The target is a bacterial sulfurtransferase. The site in question is a mostly helical surface with a short stretch of loop, mixing charged and nonpolar side chains, and the binder is a nanobody.

Target sequence: MNTELPERDGDGYLTDMNAWTPEVARAMAEDDEYELTDEKWQQILKAREYYDEFNVVPPIRKFSKYLGADQKAMFKLWLTGPMKPITKYGGLPKPTGCV

Starting nanobody: QVQLVESGGALVQPGGSLRLSCAASGFAVKDYSMRWYRQAPGKEREWVAAITALGGRTTYEDSVKGRFTISRDDARNTVYLQMNSLKPEDTAVYYCAASPWNSLRYARDMGAVNHWGQGTQVTVSS

A model of the two together, with the target as the first chain:
């Protein structure tokens, strides 16, 4: 029964980005057993802020600069390339060049 | 149940001040862009002010800039609109709104609002 989550594609992204809410994002992460710490959550909200301002998903270099954060620290925090989980749980388009 | 409840609307003389409050229940305002809109009799609802998530930027419609201040108290799950130097033209029903989008480019797009309050009447008259 999937009545409390909006539709997700095969990669786990929302099919309709306008269905995103903070509560949906947390439910998505809980369903995936993915830990969203406060620091990760703040970066997700900043990514949505960036998208609202510039209408694009930033590459990691631009996003780390926007945050004032060190890229290596971001990889350590997310344990993967950061932009995929950020965009997935942020209800944003898949990063350019990803499948 | 998600709810936004505005309060503080009143009849006030020109030049006066009011502080509107917007109490949220059923969701956490800290994660949302919070906004005030208003609707005067016979007119379309218009954007007044917005404050971004994470205690970020505030923005205002030109006619209220310098007179109105939006603020948020995320611990109390409440948003405020301090209105000073009120004019008869400010007479309207004022609506609190929550949006997951944090952009001025969407402030006038009421379709980006997830939750609306019921409104509080502000009347500025001698």
């Amino acid at each position: 029964m999937n009545t409390e989550l909006p539709e997700r594609d095969g990669d786990g992204y929302l099919t309709d980005m306008n269905a995103w809410t903070p509560e949906v994002a947390r439910a998505m992460a809980e369903d995936d057993e993915y830990e969203l710490t406060d620091e990760k959550w703040q970066q997700i909200l900043k990514a949505r802020e960036y998208y609202d301002e510039f209408n694009v998903v930033p590459p990691i270099r631009k996003f780390s600069k926007y945050l004032g954060a060190d890229q290596k620290a971001m990889f350590k925090l997310w344990l993967t390339g950061p932009m995929k989980p950020i965009t997935k749980y942020g209800g944003l388009p898949k990063p350019t060049g990803c499948v | 149940q998600v709810q936004l409840v505005e309060s503080g609307g009143a009849l006030v003389q020109p030049g006066g001040s009011l502080r509107l409050s917007c109490a949220a229940s059923g969701f956490a305002v800290k994660d949302y862009s919070m906004r005030w809109y208003r609707q005067a009799p016979g007119k379309e609802r218009e954007w007044v002010a917005a404050i971004t998530a994470l205690g970020g930027r505030t923005t205002y419609e030109d006619s209220v800039k310098g007179r109105f201040t939006i603020s948020r108290d995320d611990a109390r799950n409440t948003v405020y609109l301090q209105m000073n130097s009120l004019k008869p033209e400010d007479t309207a029903v004022y609506y609190c709104a929550a949006s997951p989008w944090n952009s001025l480019r969407y402030a006038r797009d009421m379709g980006a609002v997830n939750h609306w309050g019921q409104g509080t009447q502000v009347t500025v008259s001698s």

Numbering is sequential along each chain and follows no antibody scheme. The site takes in target residues N18, W20 to E23 and R26, along with a helical face running from D38 to E53. Every structure and verdict on binding here comes from computation, with none measured in an experiment. Each mutant is compared with the baseline, meaning the best design so far.

## Mutant 1: position 101

In the binder's CDR3, W101 rests against target M17, R48 and D52. What does W to R at position 101 do?

The mutant is a better predicted binder and becomes the baseline. R101 forms a salt bridge with D52, which seems to outweigh its closeness to the positive R48. Elsewhere, binder R57 loses its salt bridge to E53, and binder P100 and N102 lose backbone hydrogen bonds.

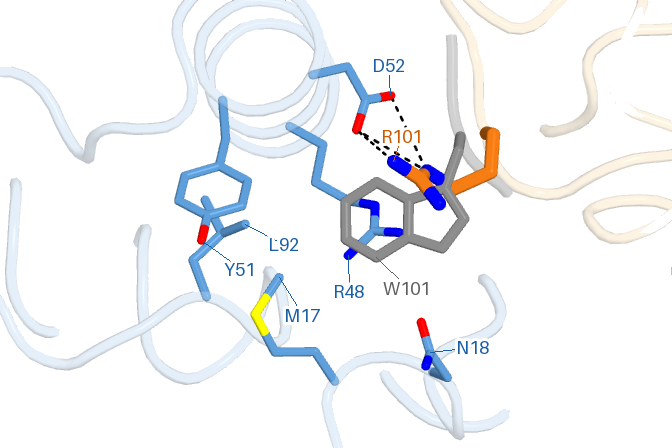
W (gray) to R (orange) at position 101, with target residues including M17, R48 and D52 in blue. Each close-up shows one of several predicted models, with close polar atoms joined by dashes; a bond that most other predictions lack is treated as absent in the text.

## Mutant 2: position 101

Binder R101 pairs with target D52 and lies near R48. How does R to E at position 101 fare?

It comes out far behind in the prediction, with no reliable binding arrangement. Glutamate might complement R48, but repulsion from D52 probably matters more.

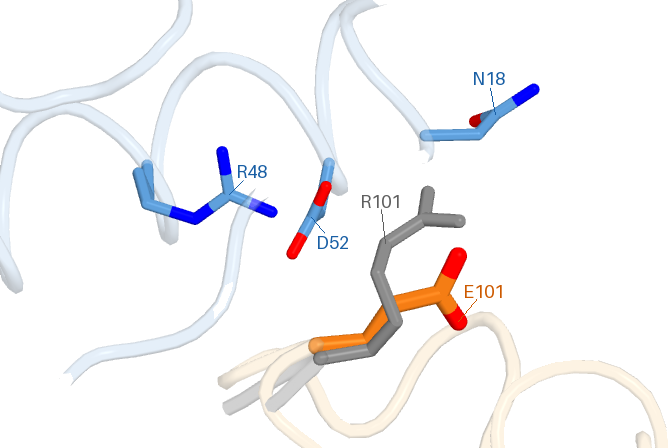
R to E at position 101, beside target N18, R48 and D52.

## Mutant 3: position 103

S103 in CDR3 lies against target D52. What follows from S to Y at position 103?

The mutant is predicted to bind much more weakly. Tyrosine still touches D52, but the nanobody shifts, parting binder L54 from target K46 and binder Y106 from D52. The ring may be too bulky for this spot.

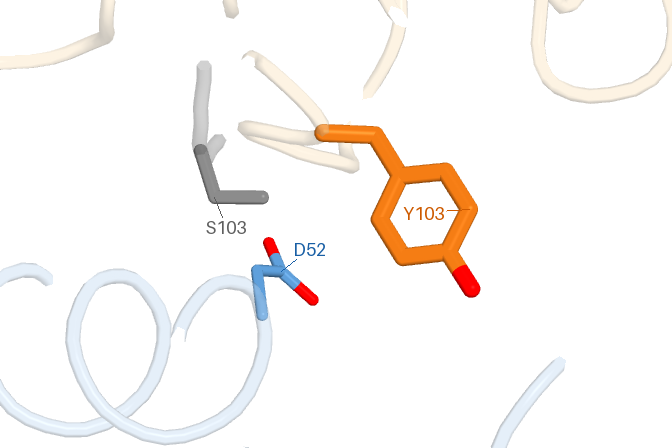
S to Y at position 103, next to target D52.

## Mutant 4: position 114

N114 in CDR3 only grazes target T21. Does N to V at position 114 change the prediction?

Predicted binding is about the same, and the baseline keeps N114. Valine makes no lasting contact, suggesting that this position contributes little.

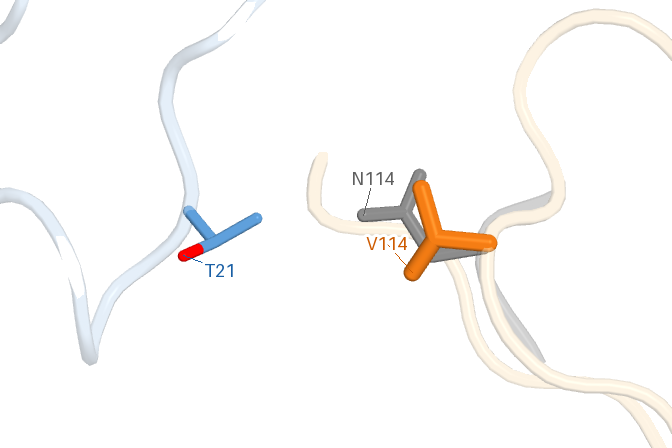
N to V at position 114, with target T21.

## Mutant 5: position 101

The baseline's R101 bridges to target D52, close to R48. What is the effect of R to Y at position 101?

This substitution is expected to reduce affinity. Tyrosine hydrogen-bonds to target N18 and leans on D52, while binder N102 regains its backbone hydrogen bond to D52. These gains apparently cannot replace the salt bridge, which fits both aromatic residues trailing arginine here.

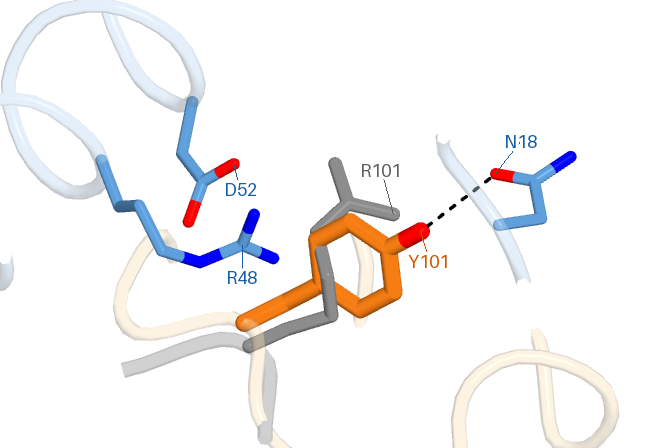
R to Y at position 101, among target N18, R48 and D52.

## Mutant 6: position 32

Y32 in CDR1 sits against target P22 and E23 and hydrogen-bonds to E23. How does Y to R at position 32 compare?

It is a far poorer predicted binder, and its placement on the target is uncertain. Although arginine could in principle pair with E23, it probably cannot reproduce the fit of the ring and its hydroxyl.

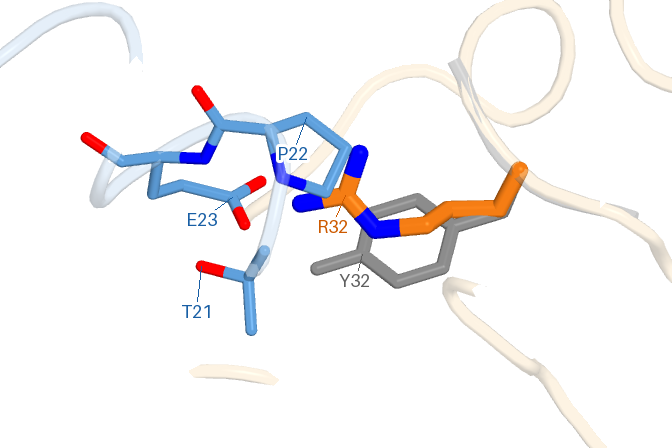
Y to R at position 32, near target T21, P22 and E23.

## Mutant 7: position 57

In the baseline, R57 of CDR2 forms a salt bridge with target E49. What happens with R to H at position 57?

The prediction is essentially level, so R57 stays. Histidine has no consistent contact with the target, implying that this salt bridge adds little.

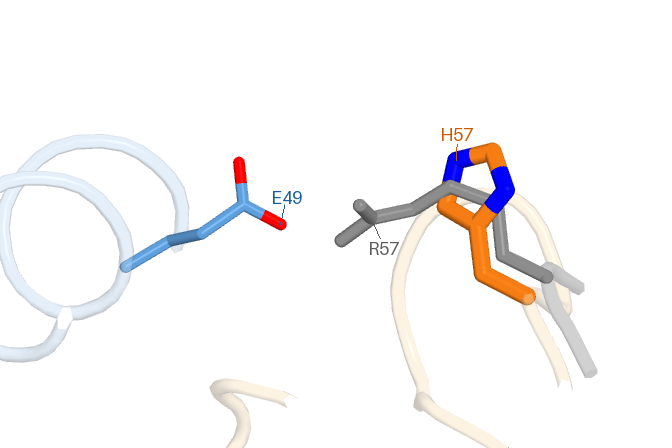
R to H at position 57, with target E49.

## Mutant 8: position 54

L54 in CDR2 touches target L45 and K46. Where does L to M at position 54 rank?

It comes out behind in the prediction. Methionine keeps both neighbors and also reaches Q42, so the contacts do not explain the drop. The cost of ordering a more flexible chain is one possibility.

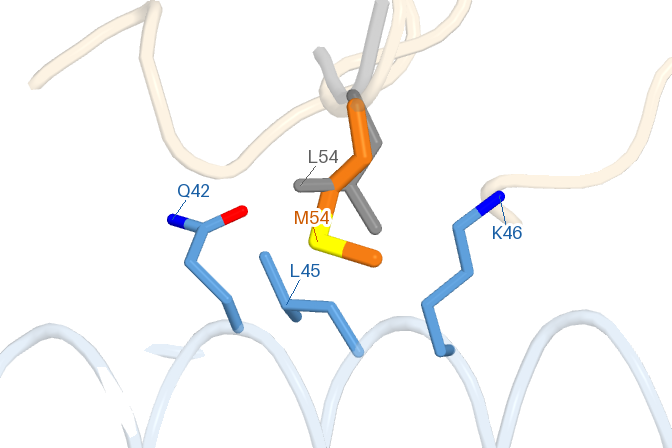
L to M at position 54, alongside target Q42, L45 and K46.

## Mutant 9: position 102

N102 in CDR3 makes only glancing contact with target E49 and D52. What does N to R at position 102 bring?

Much weaker binding is predicted, and no dependable complex emerges. Despite the nearby acids, arginine may be placing its charge too close to target R48 and the nonpolar L45.

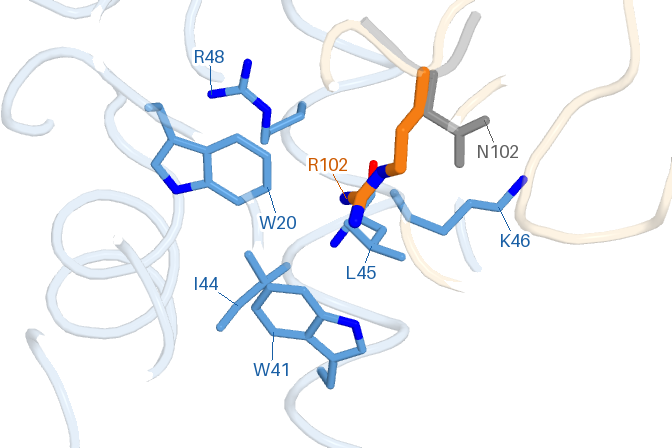
N to R at position 102, with target residues including W20, L45 and R48.

## Mutant 10: position 102

Binder N102 still just brushes target E49 and D52. What does N to Y at position 102 bring?

The mutant is predicted to bind more tightly, and Y102 joins the baseline. It nestles against target W20, L45, R48 and E49 and makes a backbone hydrogen bond to D52. Binder R101 now presses on D52 and S103 hydrogen-bonds to E53, although binder D31 approaches the like-charged E23. The ring probably fills a partly nonpolar space that asparagine leaves open.

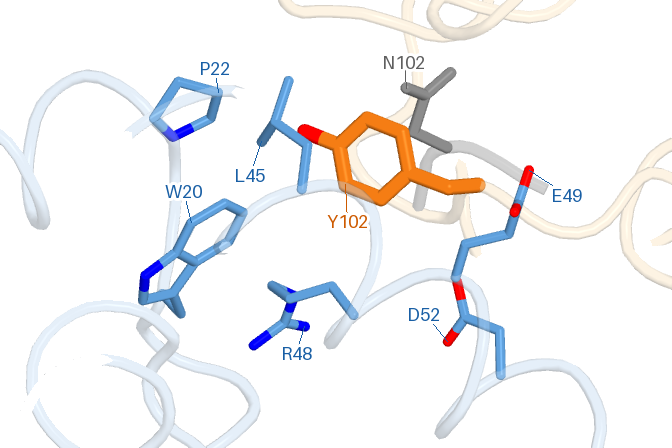
N to Y at position 102, amid target W20, L45, R48, E49 and D52.

## Mutant 11: position 106

Y106 in CDR3 leans on target D52. How does Y to F at position 106 turn out?

Expected affinity is about unchanged, and Y106 is retained. Phenylalanine makes the same contact, so the hydroxyl appears dispensable.

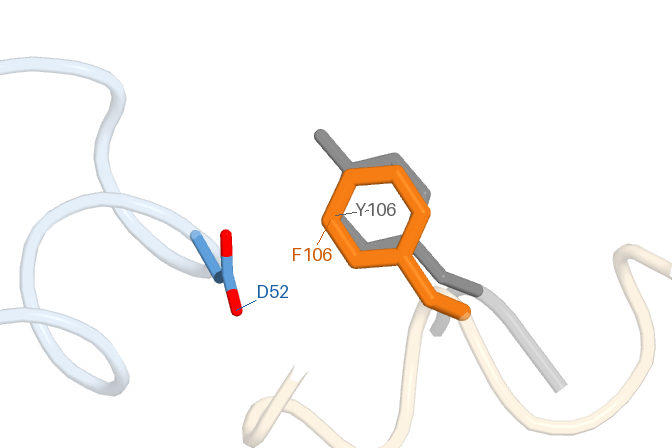
Y to F at position 106, beside target D52.

## Mutant 12: positions 32 and 102

Binder Y32 engages target P22 and E23, while Y102 meets W20, L45, R48, E49 and D52. What comes of Y to L at position 32 together with Y to E at position 102?

The pair is expected to reduce affinity sharply, and the nanobody cannot be placed with confidence. Leucine lacks the hydroxyl that bonds to E23, and glutamate brings negative charge near E49 and D52. Either substitution, or both, could be responsible.

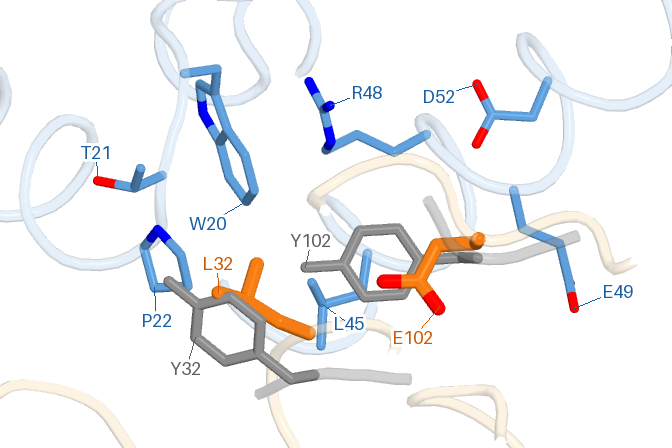
Y to L at position 32 and Y to E at position 102, with target W20, P22, L45, E49 and D52.

## Mutant 13: position 105

R105 in CDR3 lies along target E53 and hydrogen-bonds to its backbone. How does R to Y at position 105 fare?

The prediction puts it far behind, without a trustworthy bound structure. Arginine's reach, hydrogen-bond donors and positive charge likely suit this acidic patch in a way that a rigid, neutral ring does not.

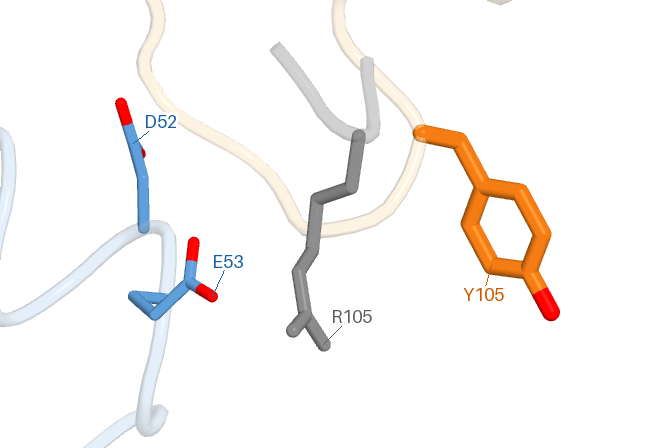
R to Y at position 105, near target D52 and E53.

## Mutant 14: positions 103 and 106

Binder S103 touches target D52 and E53 and hydrogen-bonds to E53, while Y106 rests on D52. What results from S to F at position 103 plus Y to R at position 106?

This mutant is a much poorer predicted binder, with a pose too uncertain to interpret. Crowding at position 103 would agree with the tyrosine result there, but the two substitutions cannot be separated.

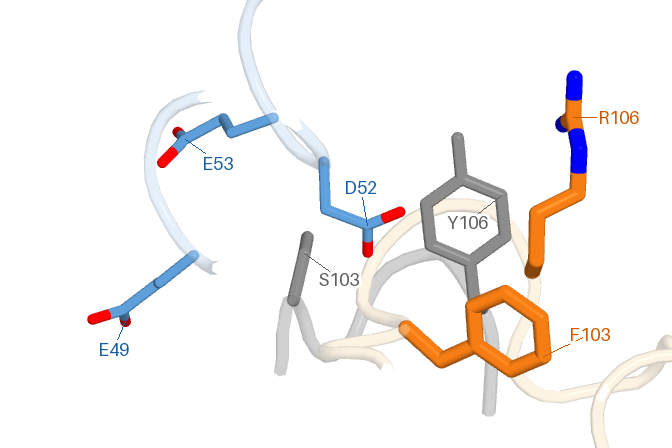
S to F at position 103 and Y to R at position 106, with target E49, D52 and E53.

## Mutant 15: position 100

P100 in CDR3 contacts target W20. What is the effect of P to V at position 100?

The substitution is expected to enhance affinity and is carried forward. Valine touches both W20 and P22, so its branched side chain probably covers this nonpolar patch more fully.

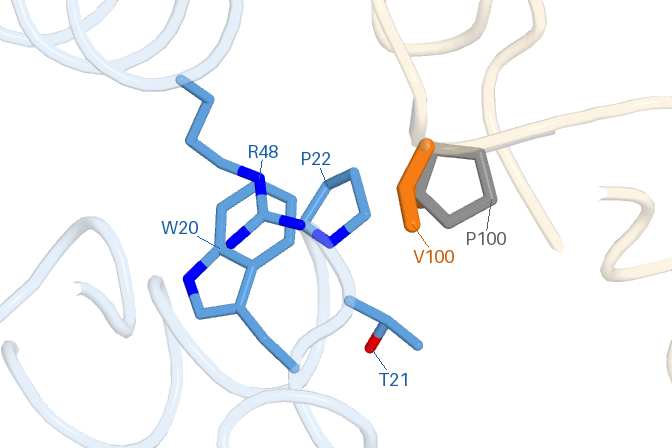
P to V at position 100, beside target W20, T21, P22 and R48.

## Mutant 16: positions 31 and 54

D31 in CDR1 touches target P22 and W41, hydrogen-bonds to W41 and forms a salt bridge with R26, while lying near the acidic E23. Binder L54 now contacts Q42 and L45. How does D to F at position 31 with L to V at position 54 compare?

The mutant comes out ahead in the prediction, and both substitutions enter the baseline. F31 rests on P22 and W41 without aspartate's polar interactions, and V54 meets L45 and K46. Binder K30 trades its closeness to the positive R26 for a salt bridge with target D38. Better nonpolar packing and less repulsion are plausible reasons, though neither substitution can be credited alone.

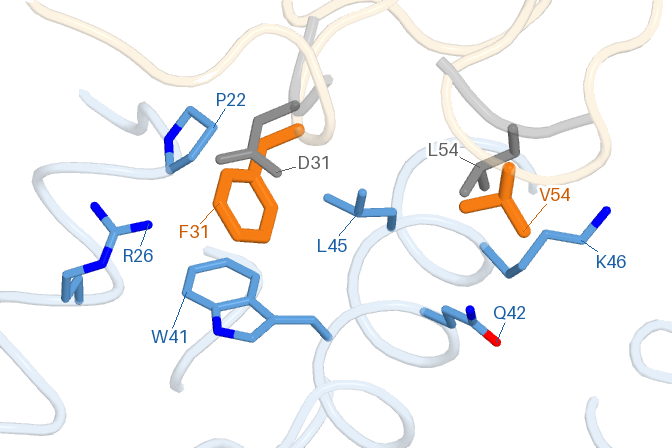
D to F at position 31 and L to V at position 54, with target P22, R26, W41, L45 and K46.

## Mutant 17: position 32

Binder Y32 still lies against target P22 and E23, with its hydrogen bond to E23. What does Y to I at position 32 do?

It is predicted to bind far more weakly, so Y32 stays. Isoleucine keeps only the P22 contact. Binder F31 gains contact with target R26 and V100 a backbone hydrogen bond to R48, but V100 leaves P22 and S103 loses a backbone hydrogen bond to D52. Nonpolar bulk alone seems unable to replace tyrosine's hold on E23.

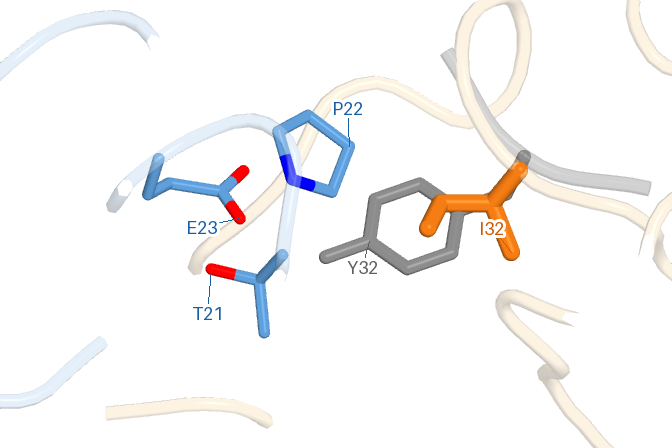
Y to I at position 32, next to target T21, P22 and E23.

## What the predictions favor

The best design overall is mutant 16, a far better predicted binder than the start, with a confidently modelled interface. It carries F31, V54, V100, R101 and Y102.

Final nanobody: QVQLVESGGALVQPGGSLRLSCAASGFAVKFYSMRWYRQAPGKEREWVAAITAVGGRTTYEDSVKGRFTISRDDARNTVYLQMNSLKPEDTAVYYCAASVRYSLRYARDMGAVNHWGQGTQVTVSS

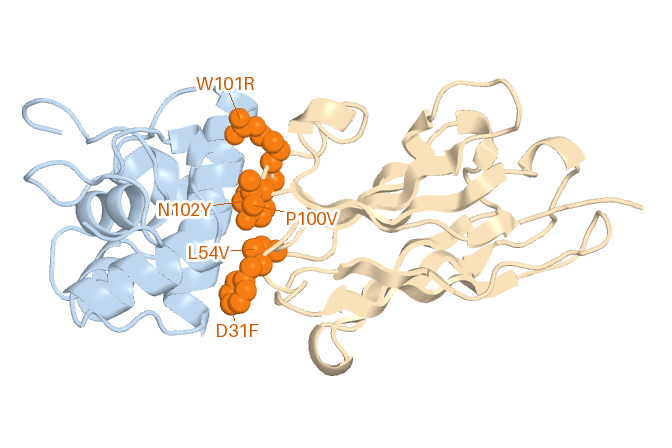
The final complex, with the target pale blue, the binder pale orange and side chains that differ from the start as orange spheres.

The predictions favor a binder that covers the target's nonpolar W20, P22, W41 and L45 with rings and compact nonpolar side chains. Tyrosine at position 102 and valine at 100 each help as single substitutions, while F31 and V54 are supported only as a pair. Position 32 favors tyrosine, which both touches target P22 and hydrogen-bonds to E23.

At the target's acidic D52 and E53, the preferred binder residues are arginine at positions 101 and 105 and a small serine at 103. Positions 57 and 114 tolerate the substitutions tried, and the ring at 106 can do without its hydroxyl.

The predictions argue against an acid or an aromatic ring at position 101, a bulky ring at 103, tyrosine at 105 and methionine at 54. They also disfavor isoleucine at 32 and arginine at 32 or 102, so a nearby acid on the target is not reason enough to add a positive charge.